The target is FK506-binding protein 2 from Yarrowia lipolytica.

Target sequence: TEEKLAKLQIGILKKISPEECTQKARKGDTVSVHYTGKLEDGTVFDSSVERGQPIQFPLGTGRVIPGWDQGILGMCVGEKRKLTIPPHLAYGKQGAGRVIPPDSTLIFTTELVSIDNDGDRDEL

Starting nanobody, numbered sequentially rather than by an antibody scheme: EVQLVESGGGVVQPGGSLRLSCAASGFTVKGYPLYWYRQAAGIERELIASISINGITDYADSVKGRFTISRDNSENTMYLQMNSLRAEDTGLYYCVKVTVYLGPPGRHPVSEHWGQGTLVTVSS

Predicted starting complex, target first:
Amino acid sequence: TEEKLAKLQIGILKKISPEECTQKARKGDTVSVHYTGKLEDGTVFDSSVERGQPIQFPLGTGRVIPGWDQGILGMCVGEKRKLTIPPHLAYGKQGAGRVIPPDSTLIFTTELVSIDNDGDRDEL
Amino acid sequence: EVQLVESGGGVVQPGGSLRLSCAASGFTVKGYPLYWYRQAAGIERELIASISINGITDYADSVKGRFTISRDNSENTMYLQMNSLRAEDTGLYYCVKVTVYLGPPGRHPVSEHWGQGTLVTVSS
């Protein structure tokens, strides 16, 4: 019996060289992220790129869907990733209004624009 | 403040045409999924047309082939072209802007902003 995909899938769309990647996003960092989110049928339901303003949030703290908290960890500034997020790491059986149907797999392209901490990273 | 103002409703004979406009302020129509709903007396609101951020449209079977949703980003306005109107198209027509939040399960992952509606009456 084939089970549906149970895990977040992470693809690297733009890799940052080790020499250029001096910091990686960690749990607790405040990060700024550009993204475009779509359904499997190609419908774009949200895009910070179209609005011109990245989303800022504390990573790994439950402020965003679990697929984001997991999928953005370890990104270098400037890195781009494709996140394919199964429903249980997104909006589950409830979906989100009429925009995201129940049991939807979501596909995001993400770019880490900046890590916005005020200098406290090394003390954790 | 987000506002949506519908216009273009009126009285029209069967077989006629109307174009509804939805002028937006406080947000850019380009960056959000947009919807037209209608409500006939004594009936629940019916989703009749949608347009995604990337321009994918969908229609209720009752209006497919007769109604066309569109968006003009330069005028920050959404339109509904209604052709071959029928008596059953009579109702109050609303435009709706939807925002999907990436927040955790159990918060309100969707917010909707509704216009006041514009009345369409199809009668001889």

All structures and changes in binding described here are computed predictions, not measurements.

## Design 1: Y101L

With Y101L, the binder is predicted to grip the target less well than its parent, the starting nanobody. In CDR3, the backbone of Y101 hydrogen-bonds to target Y91, whereas leucine makes no stable contact. The aromatic ring may therefore help by holding the loop in position, and tyrosine is kept.

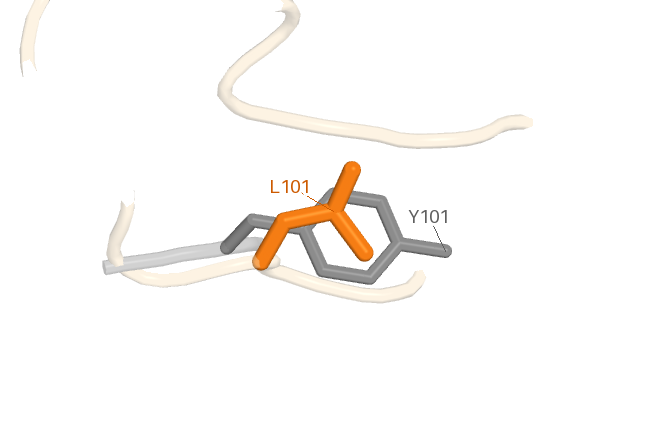
Y101L, with the old side chain gray and the new one orange; target residues, blue in other close-ups, are too distant to appear. Each close-up shows one of several predicted models, with close polar atoms joined by dashes; the description keeps to bonds found in a majority of the models.

## Design 2: V110A

Consider V110A, which neither raises nor lowers the predicted affinity relative to the parent. This CDR3 valine rests against target A96, while alanine only grazes target A96 and G97. New contacts elsewhere, including a hydrogen bond from the binder's G106 backbone to target Q94, may offset the loss. The parent is unchanged.

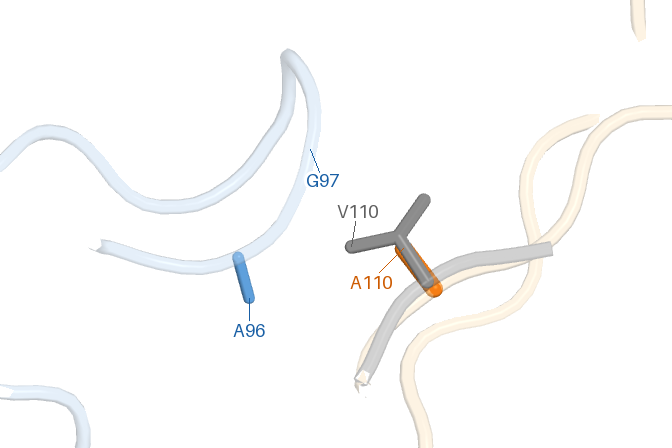
V110A beside target A96 and G97.

## Design 3: V98I

For V98I, the prediction is weaker binding. Either side chain at this CDR3 position contacts target V99, but with isoleucine two hydrogen bonds disappear: binder Y37 to target R98, and the backbone bond from binder L102 to target I65. The extra methyl group seems to displace neighbouring parts of the interface, and valine stays.

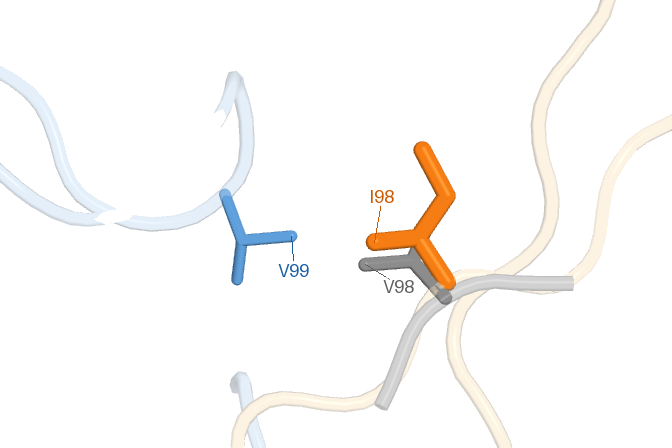
V98I next to target V99.

## Design 4: I56H

The binder bearing I56H is predicted to perform like the parent. Histidine preserves this CDR2 residue's packing against target T43 and adds a hydrogen bond to it. That bond may only repay the cost of taking polar groups out of water. The substitution is not adopted.

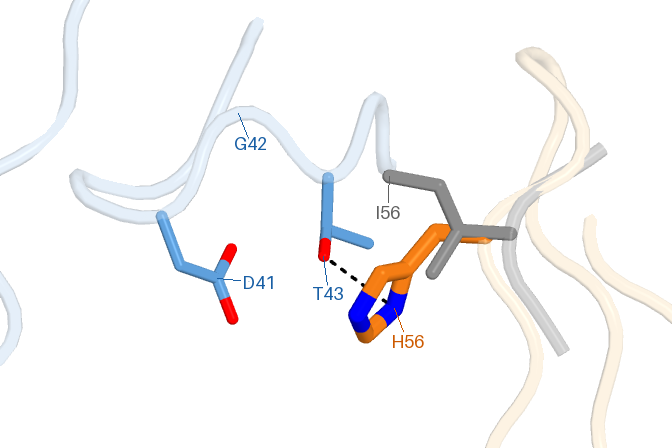
I56H with target D41, G42 and T43.

## Design 5: P33G

If P33G is made, binding is expected to suffer. The CDR1 proline only brushes target F45, and glycine has no lasting contact; binder P109 also loses its packing against target A96. Proline restricts the backbone while glycine frees it, so the cost plausibly lies in loop shape. Proline is retained.

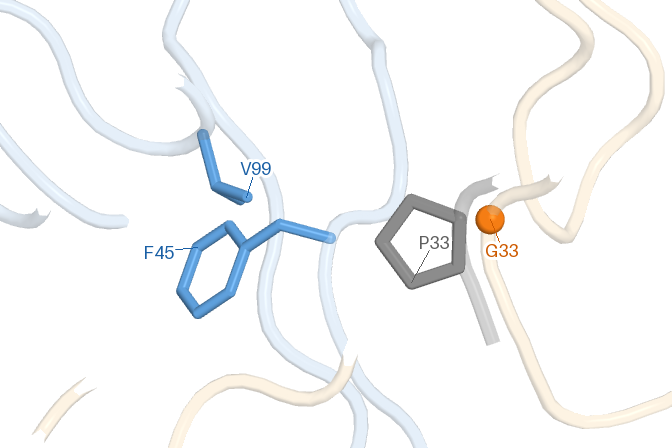
P33G near target F45 and V99.

## Design 6: V100W

With V100W, the modelled grip is weaker than the parent's. The CDR3 valine lies against target F45 and V99, and tryptophan also reaches target D46 and Y91. However, binder I53 loses its backbone hydrogen bond with target V44, and binder Y32 and V98 lose packing. The bulky indole appears to gain contacts at its neighbours' expense and is discarded.

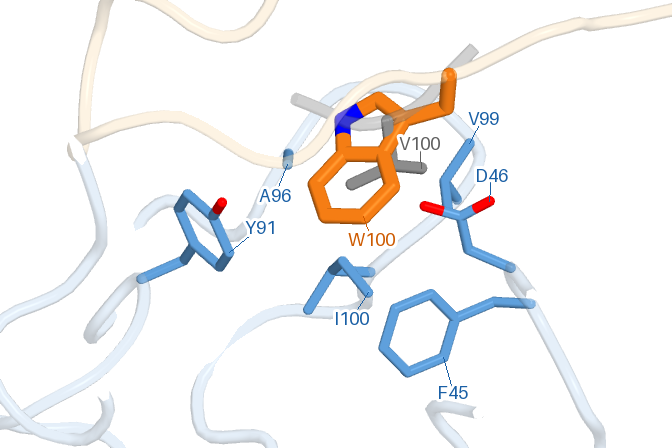
V100W among target F45, D46, Y91 and V99.

## Design 7: G31R

Consider G31R in CDR1: relative to the parent, the computed affinity is lowered. Glycine scarcely meets target E50 and R51, whereas arginine lies against both and hydrogen-bonds to the E50 backbone. Meanwhile, the backbone bond between binder L102 and target I65 is lost, which may outweigh the local gain. Glycine remains.

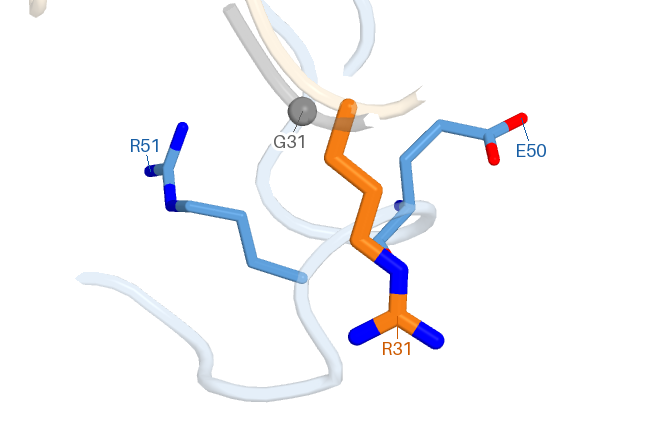
G31R alongside target E50 and R51.

## Design 8: G103F

For G103F, the prediction is no appreciable difference. The CDR3 glycine skims target R63, V64, I65 and Y91, and phenylalanine makes similarly faint contact with all but V64. The ring apparently finds room but no pocket to fill, and it is not carried forward.

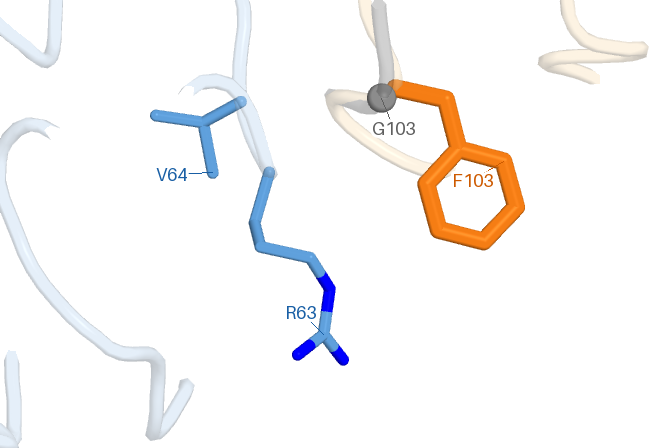
G103F near target R63 and V64.

## Design 9: P104S

The binder bearing P104S is expected to match the parent. Proline in CDR3 leans on target R63, which the smaller serine hardly reaches, while binder V110 gains contact with target G97. Neither the proline ring nor its packing seems essential. The parent stays as it is.

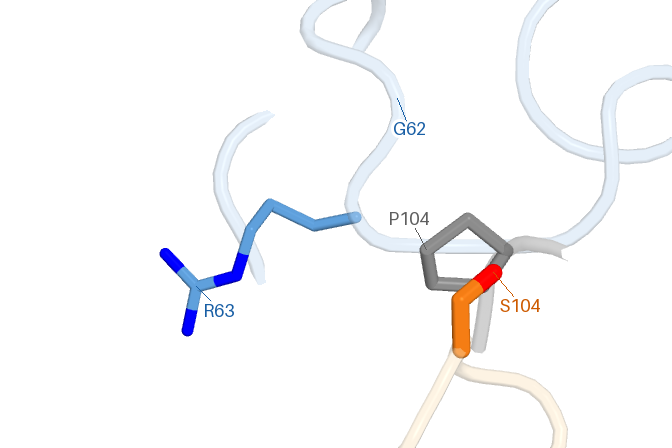
P104S beside target G62 and R63.

## Design 10: I56L

If I56L is made, predicted binding is essentially untouched. Leucine keeps the contact with target T43 and extends to target G42, but is not adopted. Since isoleucine, histidine and leucine fare alike, this stretch of target loop seems undemanding about the side chain that covers it.

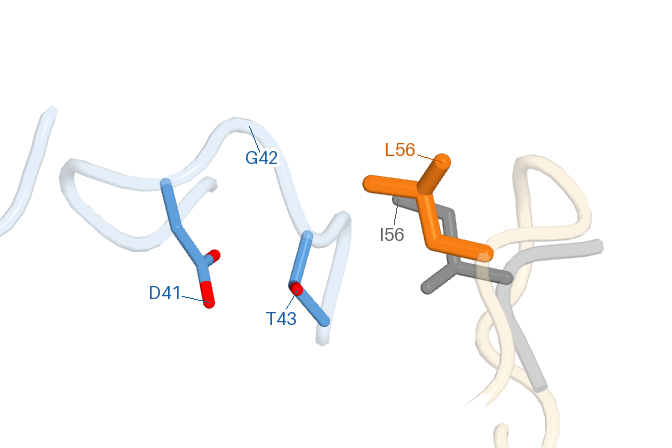
I56L with target D41, G42 and T43.

## Design 11: I53L

With I53L, the binder is predicted to grip the target better. The CDR2 isoleucine forms a backbone-to-backbone hydrogen bond with target V44 and contacts target V44, D46 and E50. Leucine preserves all of this and adds target F45 and S47. Branching farther from the backbone may let it lie more fully along this target strand. This design becomes the parent.

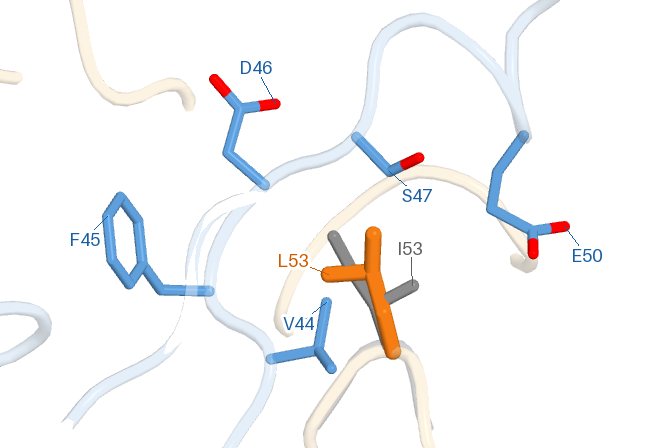
I53L against target V44, F45, D46, S47 and E50.

## Design 12: Y35M

Consider Y35M in the binder's CDR1, which raises the predicted affinity over the new parent. Tyrosine contacts target V99, whereas methionine settles against the adjacent R98. A flexible, nonpolar side chain may suit the aliphatic stem of that arginine. The parent now carries I53L+Y35M.

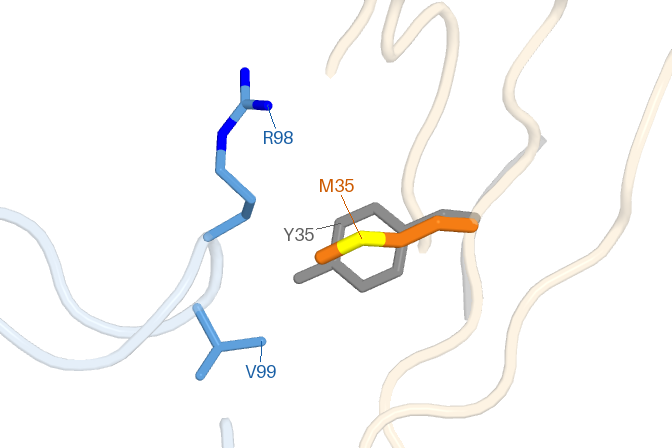
Y35M beside target R98 and V99.

## Design 13: N54L

For N54L, the prediction is far weaker binding. The CDR2 asparagine hydrogen-bonds to the backbone of target G42 and V44 and rests against V44. Leucine is similar in size, but its side chain cannot form these bonds, a likely cause of the loss. The variant cannot be placed reliably on the target, so its contacts are unknown, and it is rejected.

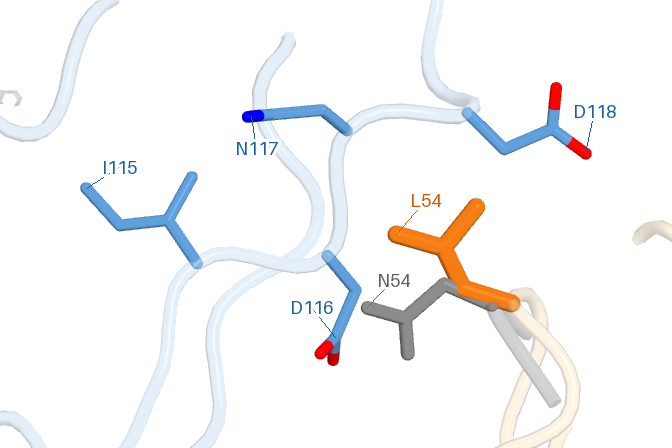
N54L, with the old binder overlaid on the new pose, near target I115, D116, N117 and D118.

## Design 14: N54E

The binder bearing N54E is predicted to fall far short of the parent, and its pose is also uncertain. Glutamate is polar, but it is longer than asparagine, negatively charged and without a side-chain hydrogen-bond donor. Together, the two substitutions suggest that the target backbone at G42 and V44 needs a short, neutral amide. Asparagine is kept.

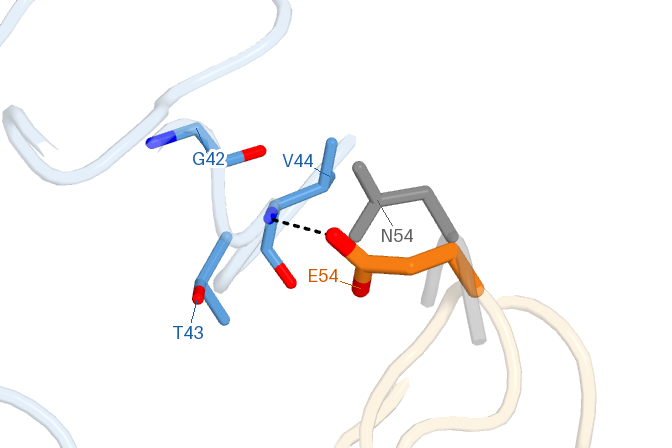
N54E with target G42, T43 and V44.

## Design 15: H108T

If H108T is made, binding is expected to stay about the same. Neither residue at this CDR3 position holds a persistent contact with the target, which probably explains the indifference, although binder P33 loses its packing against target V99. The parent is retained.

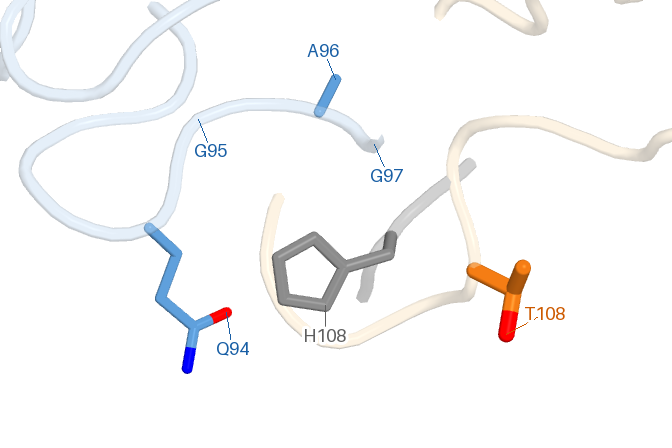
H108T near target Q94, G95, A96 and G97.

## Design 16: L53I

With the reversion L53I, the modelled grip is about the same as the parent's. Isoleucine gives up target F45 and S47 but keeps the backbone bond to target V44. New CDR3 contacts, including a hydrogen bond from the L102 backbone to target Y91, may compensate. Leucine stays, although its earlier advantage is not reproduced alongside binder M35 and may be small or dependent on context.

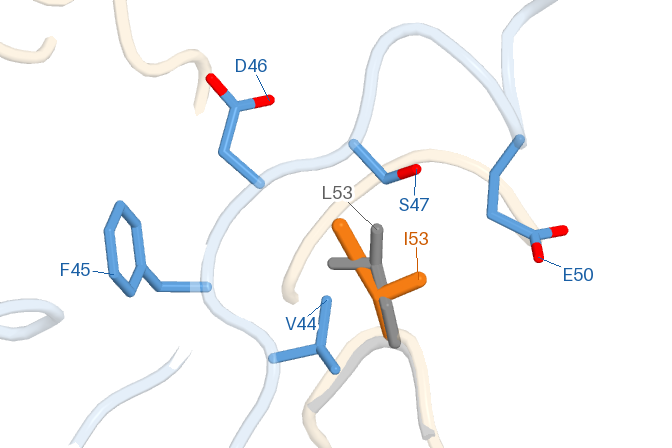
L53I against target V44, F45, D46, S47 and E50.

## Design 17: P104L

Consider P104L: the computed affinity rises above the parent's. In this parent, proline only grazes target residues G62 to I65 and Y91. Leucine packs against target I65 and Y91, although the backbone hydrogen bond from binder G103 to that tyrosine is lost. Since serine made no difference earlier, the gain probably reflects hydrophobic reach more than the removal of proline. P104L joins the parent.

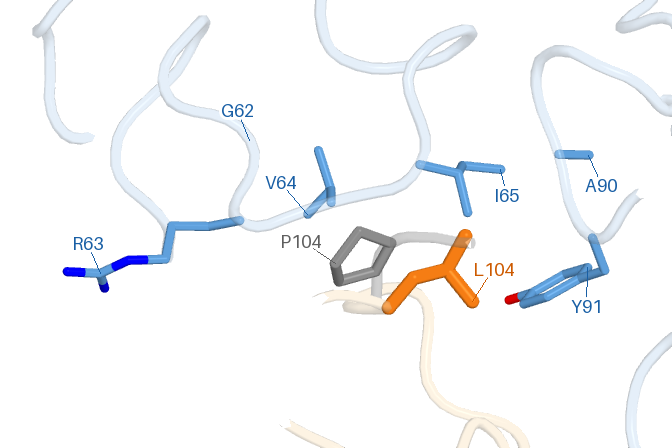
P104L among target R63, V64, I65 and Y91.

## Design 18: L102M

For L102M, the prediction is weaker binding. The CDR3 leucine occupies a hydrophobic pocket lined by target Y35, V64, W68 and F108. Methionine keeps the backbone bond with target I65 and adds packing there, but loses target Y35, while binder L104 parts from target Y91. Branched leucine seems to fit the aromatic walls better than a flexible, linear chain, and it is retained.

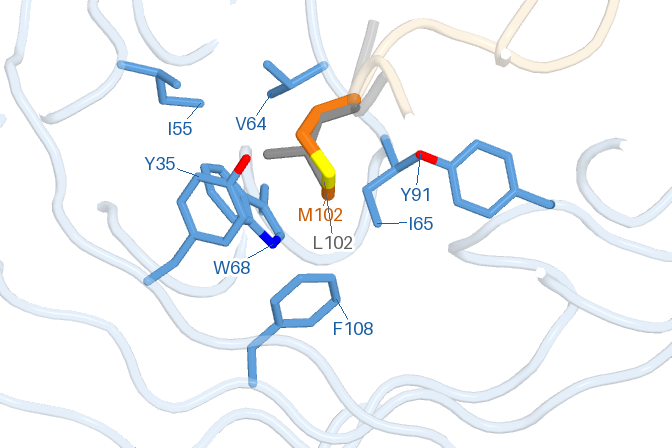
L102M surrounded by target Y35, V64, I65, W68, Y91 and F108.

## The final design and the target's preferences

The best design carries Y35M+I53L+P104L. It is predicted to bind far better than the starting nanobody, and its interface is modelled with confidence.

Final sequence: EVQLVESGGGVVQPGGSLRLSCAASGFTVKGYPLMWYRQAAGIERELIASISLNGITDYADSVKGRFTISRDNSENTMYLQMNSLRAEDTGLYYCVKVTVYLGLPGRHPVSEHWGQGTLVTVSS

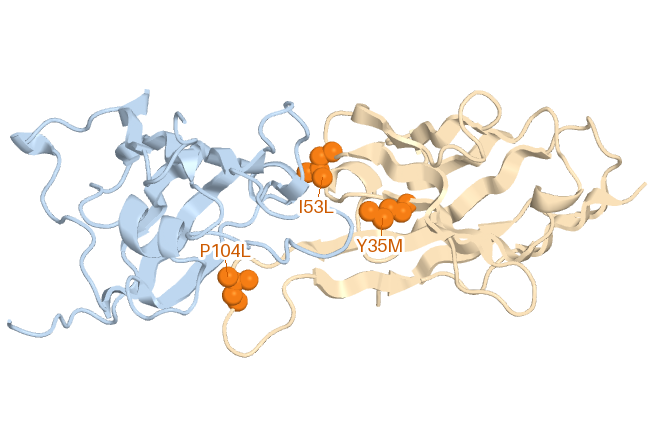
The final complex, with the target pale blue, the binder pale orange and the side chains of Y35M+I53L+P104L as orange spheres.

The predictions favor medium-sized aliphatic side chains in CDR3: L102 in the target's aromatic pocket, L104 against target I65 and Y91, and compact valines at binder positions 98 and 100 against target V99. In CDR2, they strongly favor N54 for its hydrogen bonds to the target backbone at G42 and V44. Beside it, binder position 53 pairs with the backbone of target V44 and suits leucine or isoleucine, with an uncertain edge for leucine. In CDR1, methionine is preferred at position 35, against target R98. Binder K30 and Y32 meet target E50 and R51, though their contributions are untested.

The predictions disfavor leucine or glutamate at binder position 54, added bulk at 31, 98 or 100, and methionine at 102. They also favor keeping binder P33 and Y101, which may shape their loops, while positions 56, 103, 108 and 110 tolerate the substitutions tried without benefit. Added local contact tends not to help predicted binding when it costs the backbone hydrogen bond to target V44 or I65.